# A helical minibinder against L-2-amino-thiazoline-4-carboxylic acid hydrolase

A broad hydrophobic surface poses a problem of shape: a binder has to bury it without crowding it, and few hydrogen bonds are available to set the alignment. The site on L-2-amino-thiazoline-4-carboxylic acid hydrolase from Methanobacterium is such a surface, mostly helical, with aliphatic and aromatic side chains bordered by polar ones. All structures and binding effects described here were computed, and would need confirming by experiment.

Target sequence: MERDPQTIVLTGLVESIWDTLGEGWRAIWRQVGEDFYESMQEGGRDLSTPEACLNSVKEYFIKYGTLSDLTYELEDGEAIVKVEGCAFMPTVNYMDAHKIPEEYSCPYFNSCMVALEHATGNMYSWTRDKDEAGNCHAHIKRI

Starting binder sequence: HKLTKKEKVERIILLSEELAKLFKKLKKALDKYFRMKGNGDNNTAPVERRIERLIKKIARLFKRFFEVFMEVPADAQ

A model of the two together, with the target as the first chain:
């Protein structure tokens, strides 16, 4: 009962997309990542290398108050990215508790994925899991 | 131009209404595409372009939704 209205609306939209077409909606979430990437590019952030890209995504979302931290490990052009203090955790937790697949909707991980694609010329995908503290992390892999 | 808590909720509701309209249009376009494929009609390029345009429009609205969602309200305590 104490969920805020914004979380209720977001959760309903994500669930509605998933219920309607399942995995076919990945294109929408990927495009959201592209739109954030364009905002960072227009803002003059350093997007020249994989490391610069992940640093820029971190700085962007922390500056706008949606994350406490974003950390990453880069190896062989693949990344493990962890976020802390995610503004969307109530939605993620609701989806997990109700077994509603919420894969690929995260704006942080899609922004990271898209930025890596631009920097390397390769295609990527990601999968999500949670650590012991309940924080989301993604493994962003070349396809 | 920071939004108050009330203004954020109002904006979120308006964005959700626009998204719902676009979901309906995208569903229709996808249904048309699959009917054409099922009937052997290979002239699908126009409906594919419409699907692509709808996806882009929906994504722009979701980005704005996330931006409004993420913004610290002007009247935060």
């Amino acid at each position: 009962m104490e969920r805020d209205p914004q979380t209720i609306v977001l959760t309903g939209l994500v669930e509605s997309i998933w219920d309607t077409l399942g995995e076919g909606w990945r294109a929408i979430w990927r495009q959201v990542g592209e739109d954030f990437y364009e905002s960072m590019q227009e803002g003059g952030r350093d997007l020249s290398t994989p490391e610069a890209c992940l640093n820029s995504v971190k700085e962007y979302f922390i500056k706008y108050g949606t994350l406490s931290d974003l950390t990453y490990e880069l190896e062989d052009g693949e990344a493990i990215v962890k976020v802390e203090g995610c503004a969307f955790m109530p939605t993620v937790n609701y989806m997990d508790a109700h077994k509603i697949p919420e894969e690929y909707s995260c704006p942080y991980f899609n922004s990271c994925m898209v930025a890596l694609e631009h920097a390397t010329g390769n295609m990527y995908s990601w999968t999500r899991d949670k650590d012991e503290a309940g924080n989301c992390h993604a493994h962003i892999k070349r396809i | 131009h920071k939004l108050t808590k009330k203004e954020k909720v109002e904006r979120i509701i308006l964005l959700s209404e626009e998204l719902a309209k676009l979901f309906k249009k995208l569903k229709k376009a996808l249904d048309k595409y699959f009917r054409m494929k099922g009937n052997g009609d290979n002239n699908t390029a126009p409906v594919e372009r419409r699907i692509e345009r709808l996806i882009k429009k929906i994504a722009r609205l979701f980005k704005r939704f996330f931006e409004v969602f993420m913004e610290v309200p002007a009247d935060a305590q």

The 77-residue binder met the target through two helices. Each candidate was made from, and compared with, the reference: the best design so far, initially the starting one. Changes were carried forward only when a candidate became the reference.

## The binder's hydrophobic face

The first candidate was F23K/I58L/F69L. Binder Phe23 had rested on target Leu13 and Ile17, Ile58 on target Ile28, and Phe69 among target Gln6, Thr7, Leu10, Ala87 and Phe88. Predicted affinity fell sharply, and no reliable complex emerged. A charge placed against hydrophobic residues and the loss of a well-surrounded ring were both plausible causes.

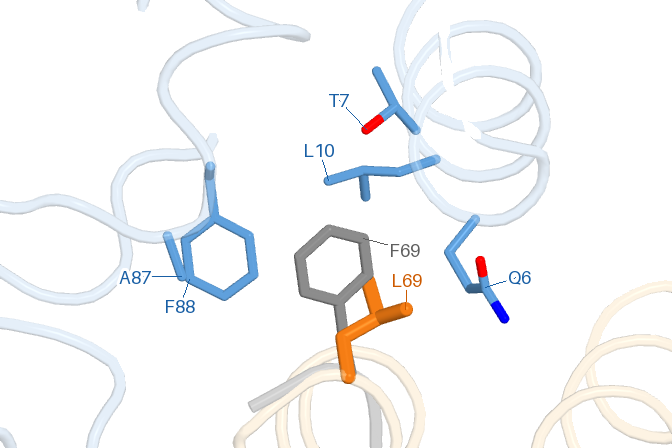
F69L near target Gln6, Leu10 and Phe88, with the old side chain gray, the new one orange and target residues blue. Each close-up shows one of several predicted models, with close polar atoms joined by dashes; some don't hold up in repeat predictions, and the text doesn't count them.

F23Y/F62N altered two binder rings that shared target Leu13 and Ile17, with Phe62 also reaching target Ile28 and Trp29. The candidate was predicted to bind far worse and could not be placed with confidence. Burying an asparagine amide on this nonpolar patch may have been costly, although the tyrosine could also have contributed.

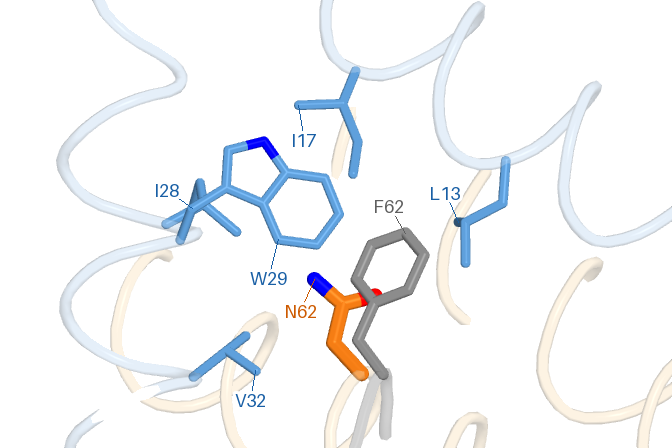
F62N beside target Leu13, Ile17, Ile28 and Trp29.

In I55V/F69Y/M70N, binder Phe69 gained a hydroxyl. Ile55 had contacted target Ala27 and Ile28, and Met70 the target's aromatic cluster of Phe36, Phe61 and Phe88. The combination was predicted to impair binding severely. Its pose was uncertain, but polar groups at adjacent, largely hydrophobic positions probably made burial less favorable.

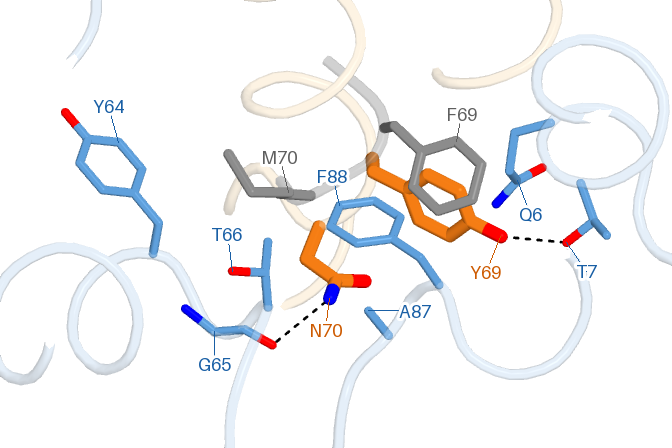
F69Y and M70N with target Gln6, Tyr64, Thr66 and Phe88.

F69W/M70F put larger aromatic side chains at the same two binder positions, both of which had touched target Phe88. Predicted affinity decreased, and the new contacts could not be established. Since both replacements were hydrophobic, shape seemed to matter here as well as polarity.

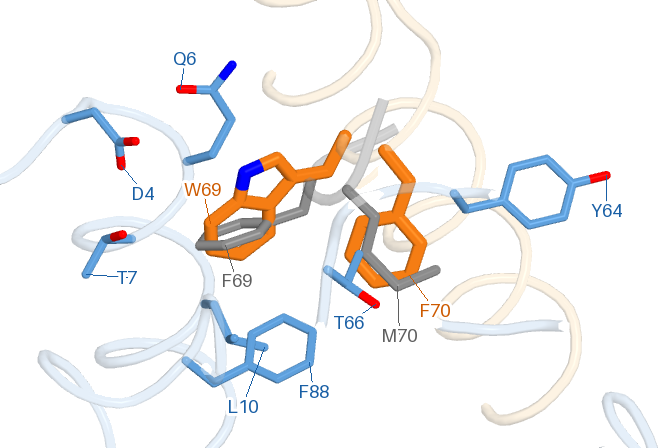
F69W and M70F near target Gln6, Leu10, Tyr64 and Phe88.

L30P/F65R/F69I combined another replacement of binder Phe69 with changes to Leu30, which had met target Leu21, and Phe65, which had covered target Val9, Leu10 and Leu13. This was expected to be a much weaker binder, with no dependable pose. Each change was suspect: proline disrupts helices, arginine resists burial, and isoleucine lacks a ring's reach.

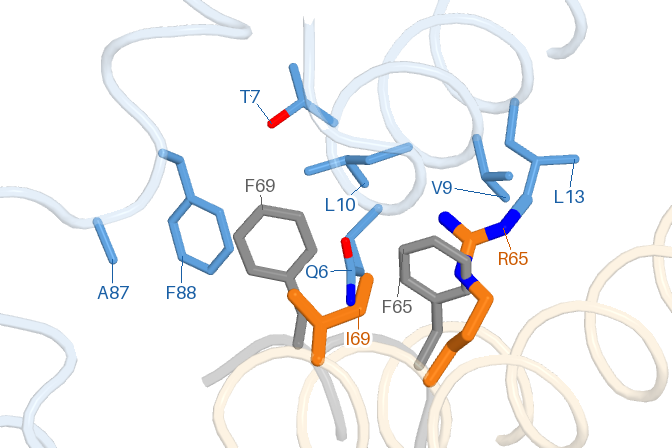
F69I and F65R against target Val9, Leu10, Leu13 and Phe88.

## The central patch and its edges

I12L/F23V/F62L made the binder's two rings over target Leu13 and Ile17 aliphatic, and replaced Ile12, which had leaned on target Gln6 and Val9. Predicted affinity rose greatly, and this candidate became the reference. Val23 now met target Thr20 and Leu21, Leu62 met target Ile17, Trp29 and Val32, and Leu12 kept only target Gln6. Binder Leu26 and Met70 also reached target Ile28 and Tyr64, respectively, and Lys8 hydrogen-bonded to target Gln6. Smaller central side chains may have let the helices settle better, though no change was tested alone.

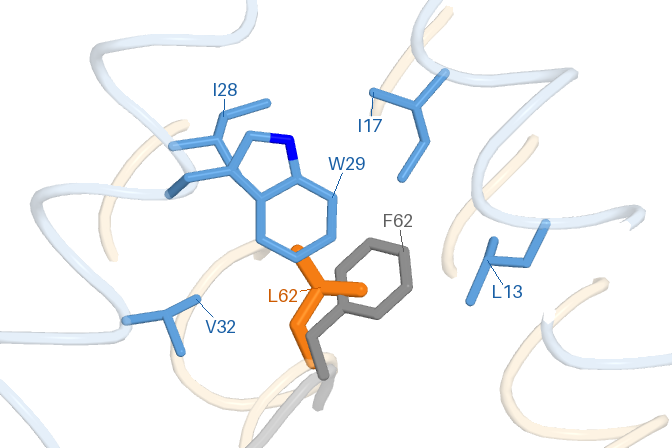
F62L among target Ile17, Trp29 and Val32.

L12S/L30M/R60K involved the periphery, where binder Leu12 had lain against target Gln6, while Leu30 and Arg60 had only grazed target Leu21 and Asp35, respectively. It was predicted to bind worse. Ser12 hydrogen-bonded to target Gln6 as binder Lys8 stopped doing so, Lys60 made a backbone hydrogen bond to target Asp35, and Met30 stayed marginal. The new bonds perhaps failed to repay the lost contacts.

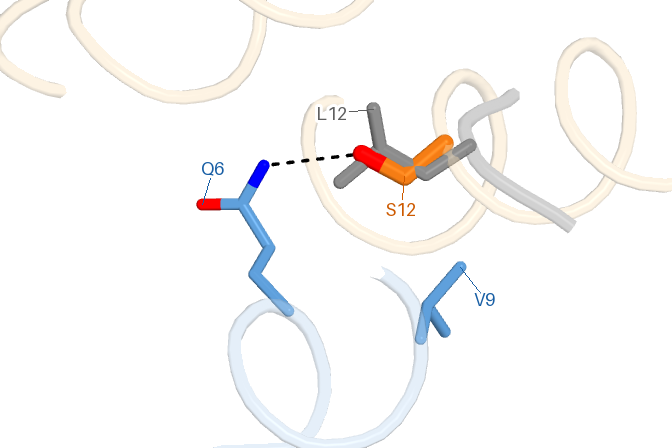
L12S next to target Gln6 and Val9.

## The target's aromatic cluster

F66L/F69W/M70W changed three binder residues surrounding target Phe88, of which Phe66 had also touched target Trp29, Val32, Phe36 and Pro107. Predicted affinity fell steeply. Trp69 hydrogen-bonded to the backbone of target Gln6 and Trp70 reached target Pro107 and Tyr108, but Leu66 lost target Trp29 and Val32. Added bulk at the helix end apparently could not make up for thinner packing in the middle.

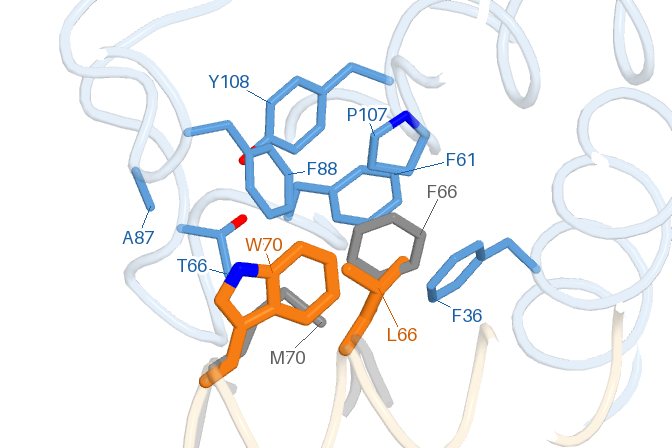
M70W and F66L with target Phe36, Phe88, Pro107 and Tyr108.

Next came K27M/K63W/M70H. Binder Lys27 had touched target Thr20, Met70 had occupied the aromatic cluster, and Lys63 had run along target Asp35 and Phe36 to hydrogen-bond with Ser39. The changes were predicted to impair binding greatly, and no trustworthy pose was found. Tryptophan probably could not mimic the flexible lysine, and histidine may have been too polar for the cluster.

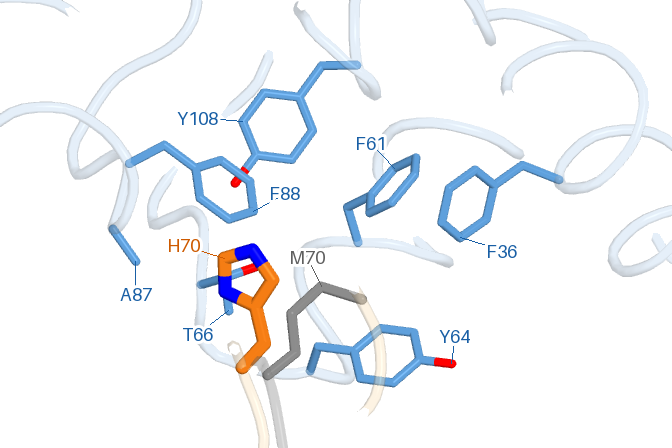
M70H laid onto the reference's pose, near target Phe36, Phe61, Tyr64 and Phe88.

L30F/R60K/M70F changed the binder's light contacts with target Leu21 and Asp35, along with Met70, then against target Phe36, Phe61, Tyr64, Thr66 and Phe88. Predicted affinity decreased. Phe70 kept the same neighbors, Phe30 engaged target Leu21 and Gly24, and Lys60 formed a backbone hydrogen bond with target Asp35, so the contacts did not explain the loss.

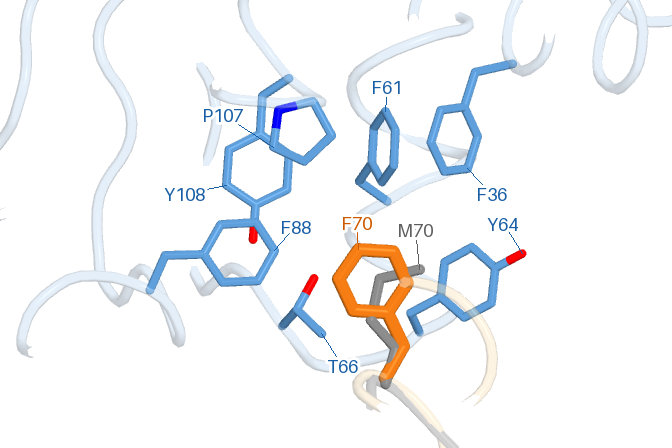
M70F among target Phe36, Phe61, Tyr64 and Phe88.

A59L/M70I replaced binder Ala59, which had sat against target Gln31 and Val32, and the methionine in the aromatic cluster. The candidate was expected to be a far weaker binder, and its placement was unresolved. Leucine may have needed more room than the alanine site offered, and branched isoleucine may have fitted the rings less readily than methionine.

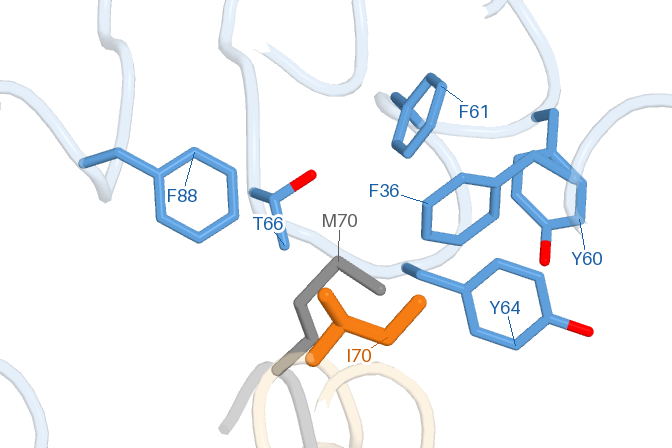
M70I beside target Phe36, Phe61, Tyr64 and Phe88.

## From the central patch along the second helix

L12I/A20L/L62A restored the binder's isoleucine near target Gln6, enlarged Ala20, which had no steady target contact, and shortened Leu62, which had met target Ile17, Trp29 and Val32. It was predicted to improve binding and became the reference. Ile12 regained target Val9, Leu20 reached target Leu13 and Ser16, and Ala62 only brushed target Trp29 and Val32. Shifting bulk from the second helix to the first may have covered the patch with less crowding.

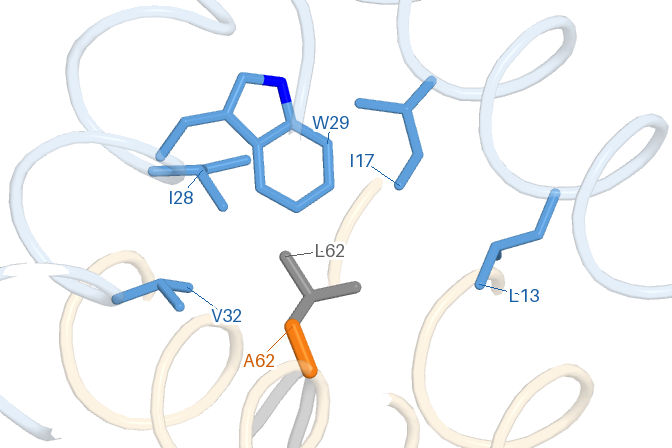
L62A facing target Ile17, Trp29 and Val32.

In I12Q/V23A/K63R, binder Ile12 had contacted target Gln6 and Val9, Val23 target Ile17, Thr20 and Leu21, and Lys63 target Asp35, Phe36 and Ser39. Predicted affinity decreased sharply. Arg63 kept those partners and added a hydrogen bond to the backbone of target Asp35, but Gln12 lost target Val9, Ala23 lost target Thr20, and binder Leu20 left target Leu13. Looser packing along the first helix was a possible cause.

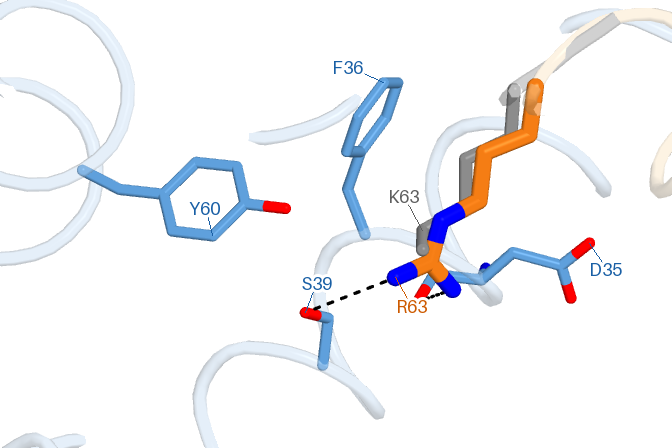
K63R alongside target Asp35, Phe36 and Ser39.

R60M/E67K removed a binder charge that had barely reached target Asp35 and reversed that of Glu67, which had touched target Phe36 and hydrogen-bonded to target Tyr64. This candidate was predicted to bind much worse. Met60 remained peripheral, Lys67 lost the tyrosine, and binder Met70 lost target Tyr64 and Tyr108 and its backbone hydrogen bond to target Thr66. The glutamate may have helped seat this end of the helix.

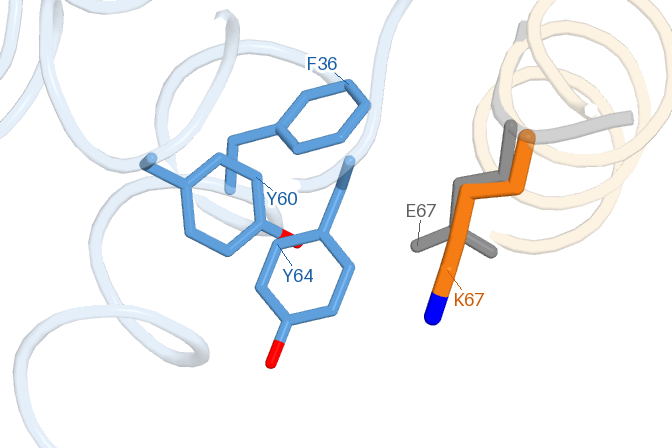
E67K near target Phe36, Tyr60 and Tyr64.

K24I/M70F changed binder Lys24, which had no lasting target contact, and Met70, then among target Phe61, Tyr64, Phe88 and Tyr108. Predicted affinity fell a long way. Ile24 also stayed clear of the target, while Phe70 lacked both target Tyr108 and the backbone hydrogen bond to target Thr66. The rigid ring was the likelier cause, though an indirect effect of Ile24 remained possible.

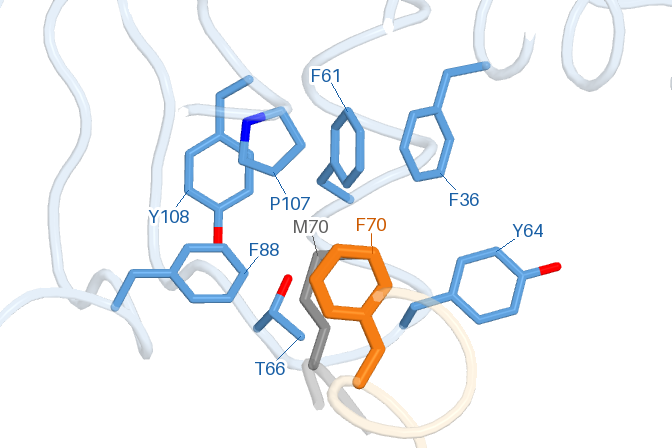
M70F with target Phe61, Thr66, Phe88 and Tyr108.

## The target's N-terminal edge and the adjoining surface

I12E/L30Q made two binder positions polar: Ile12 had rested on target Gln6 and Val9, and Leu30 had skimmed target Leu21. Predicted affinity increased, making this the reference. Glu12 hydrogen-bonded to target Gln6, binder Lys5 formed a salt bridge with target Asp4, and binder Ile13 took up target Val9, while Gln30 stayed marginal. This edge network may have helped, but polarity alone was no guarantee, given the candidates with serine or glutamine at position 12.

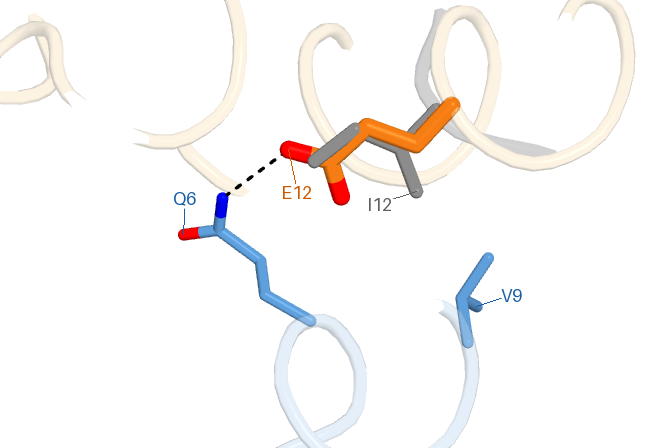
I12E beside target Gln6 and Val9.

I13M/K56E/A59W altered binder Ile13 on target Val9, Lys56 at the fringe of target Gln31, and Ala59 against target Gln31 and Val32. It was predicted to impair binding heavily and gave no credible pose. As with leucine earlier, a large residue at position 59 may have held the helices off the target.

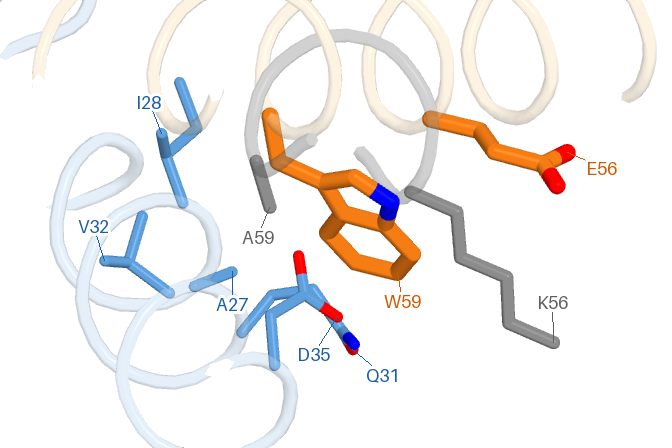
A59W and K56E near target Gln31, Val32 and Asp35.

In S16Y/I58M/F65M, binder Ser16 had lightly touched target Val9 and Leu13, Ile58 had met target Ile28, and Phe65 had spanned target Val9, Leu10 and Leu13. The result was expected to be a much weaker binder. Tyr16 covered target Val9, Gly12 and Leu13, Met58 kept its partner, and Met65 lost target Leu10. Binder Lys5 and Ile13 also lost their contacts, suggesting that the first helix had been displaced.

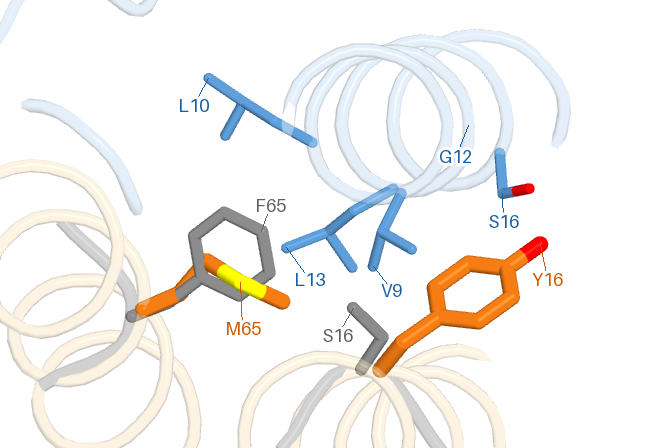
F65M and S16Y with target Val9, Leu10, Gly12 and Leu13.

A62F/M70F introduced rings at binder Ala62, which had just reached target Trp29 and Val32, and at Met70 in the aromatic cluster. Predicted affinity decreased greatly. Phe62 touched target Leu10, Leu13, Ile17 and Trp29, but Phe70 lost target Phe36 and Tyr108 and the hydrogen bond to target Thr66. Central crowding, a poorer fit in the cluster, or both could have been responsible.

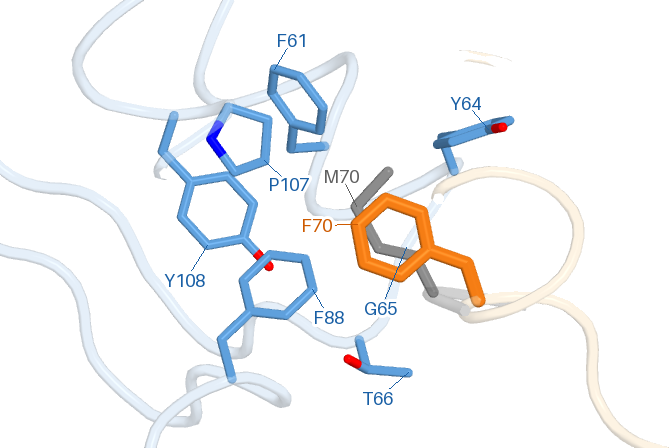
M70F near target Phe61, Tyr64, Gly65 and Phe88.

## The whole interface

The best design overall was the I12E/L30Q candidate. It differed from the start by I12E/A20L/F23V/L30Q/F62A and was predicted to bind far better, with a confidently modelled interface.

Final binder sequence: HKLTKKEKVEREILLSEELLKLVKKLKKAQDKYFRMKGNGDNNTAPVERRIERLIKKIARLAKRFFEVFMEVPADAQ

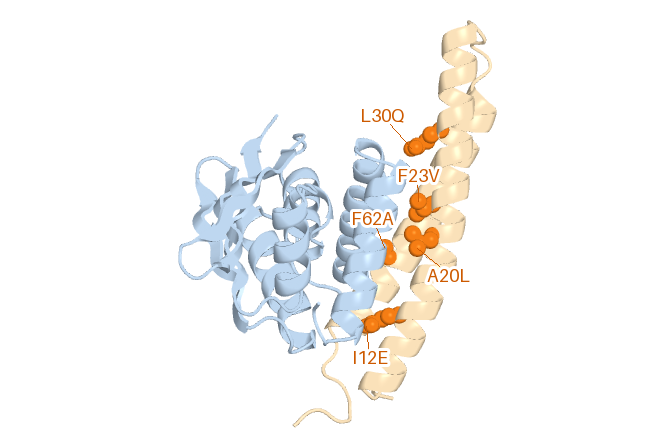
The final complex, with the target pale blue, the binder pale orange and side chains that differ from the start as orange spheres.

Because changes always came in groups, the preferences at single positions remained inferences. The predictions favored a hydrophobic anchor on the binder's second helix: Phe65 over target Val9, Leu10 and Leu13, Phe66 and Phe69 around target Phe88, and flexible Met70 in the aromatic cluster. In the middle they favored modest aliphatic side chains, with binder Leu20 and Val23 supplying coverage and alanines at 59 and 62 leaving room. At the edges they favored polar partners: binder Lys5 for target Asp4, Glu12 for target Gln6, Lys63 for target Ser39, and Glu67 for target Tyr64.

The predictions argued against rings at binder positions 23 and 62, extra bulk at 16 or 59, polar groups within the hydrophobic face, and every tested replacement of Phe69 or Met70. Larger side chains often gained local contacts while others were lost elsewhere, so the favored binder was one whose two helices could both lie against the target.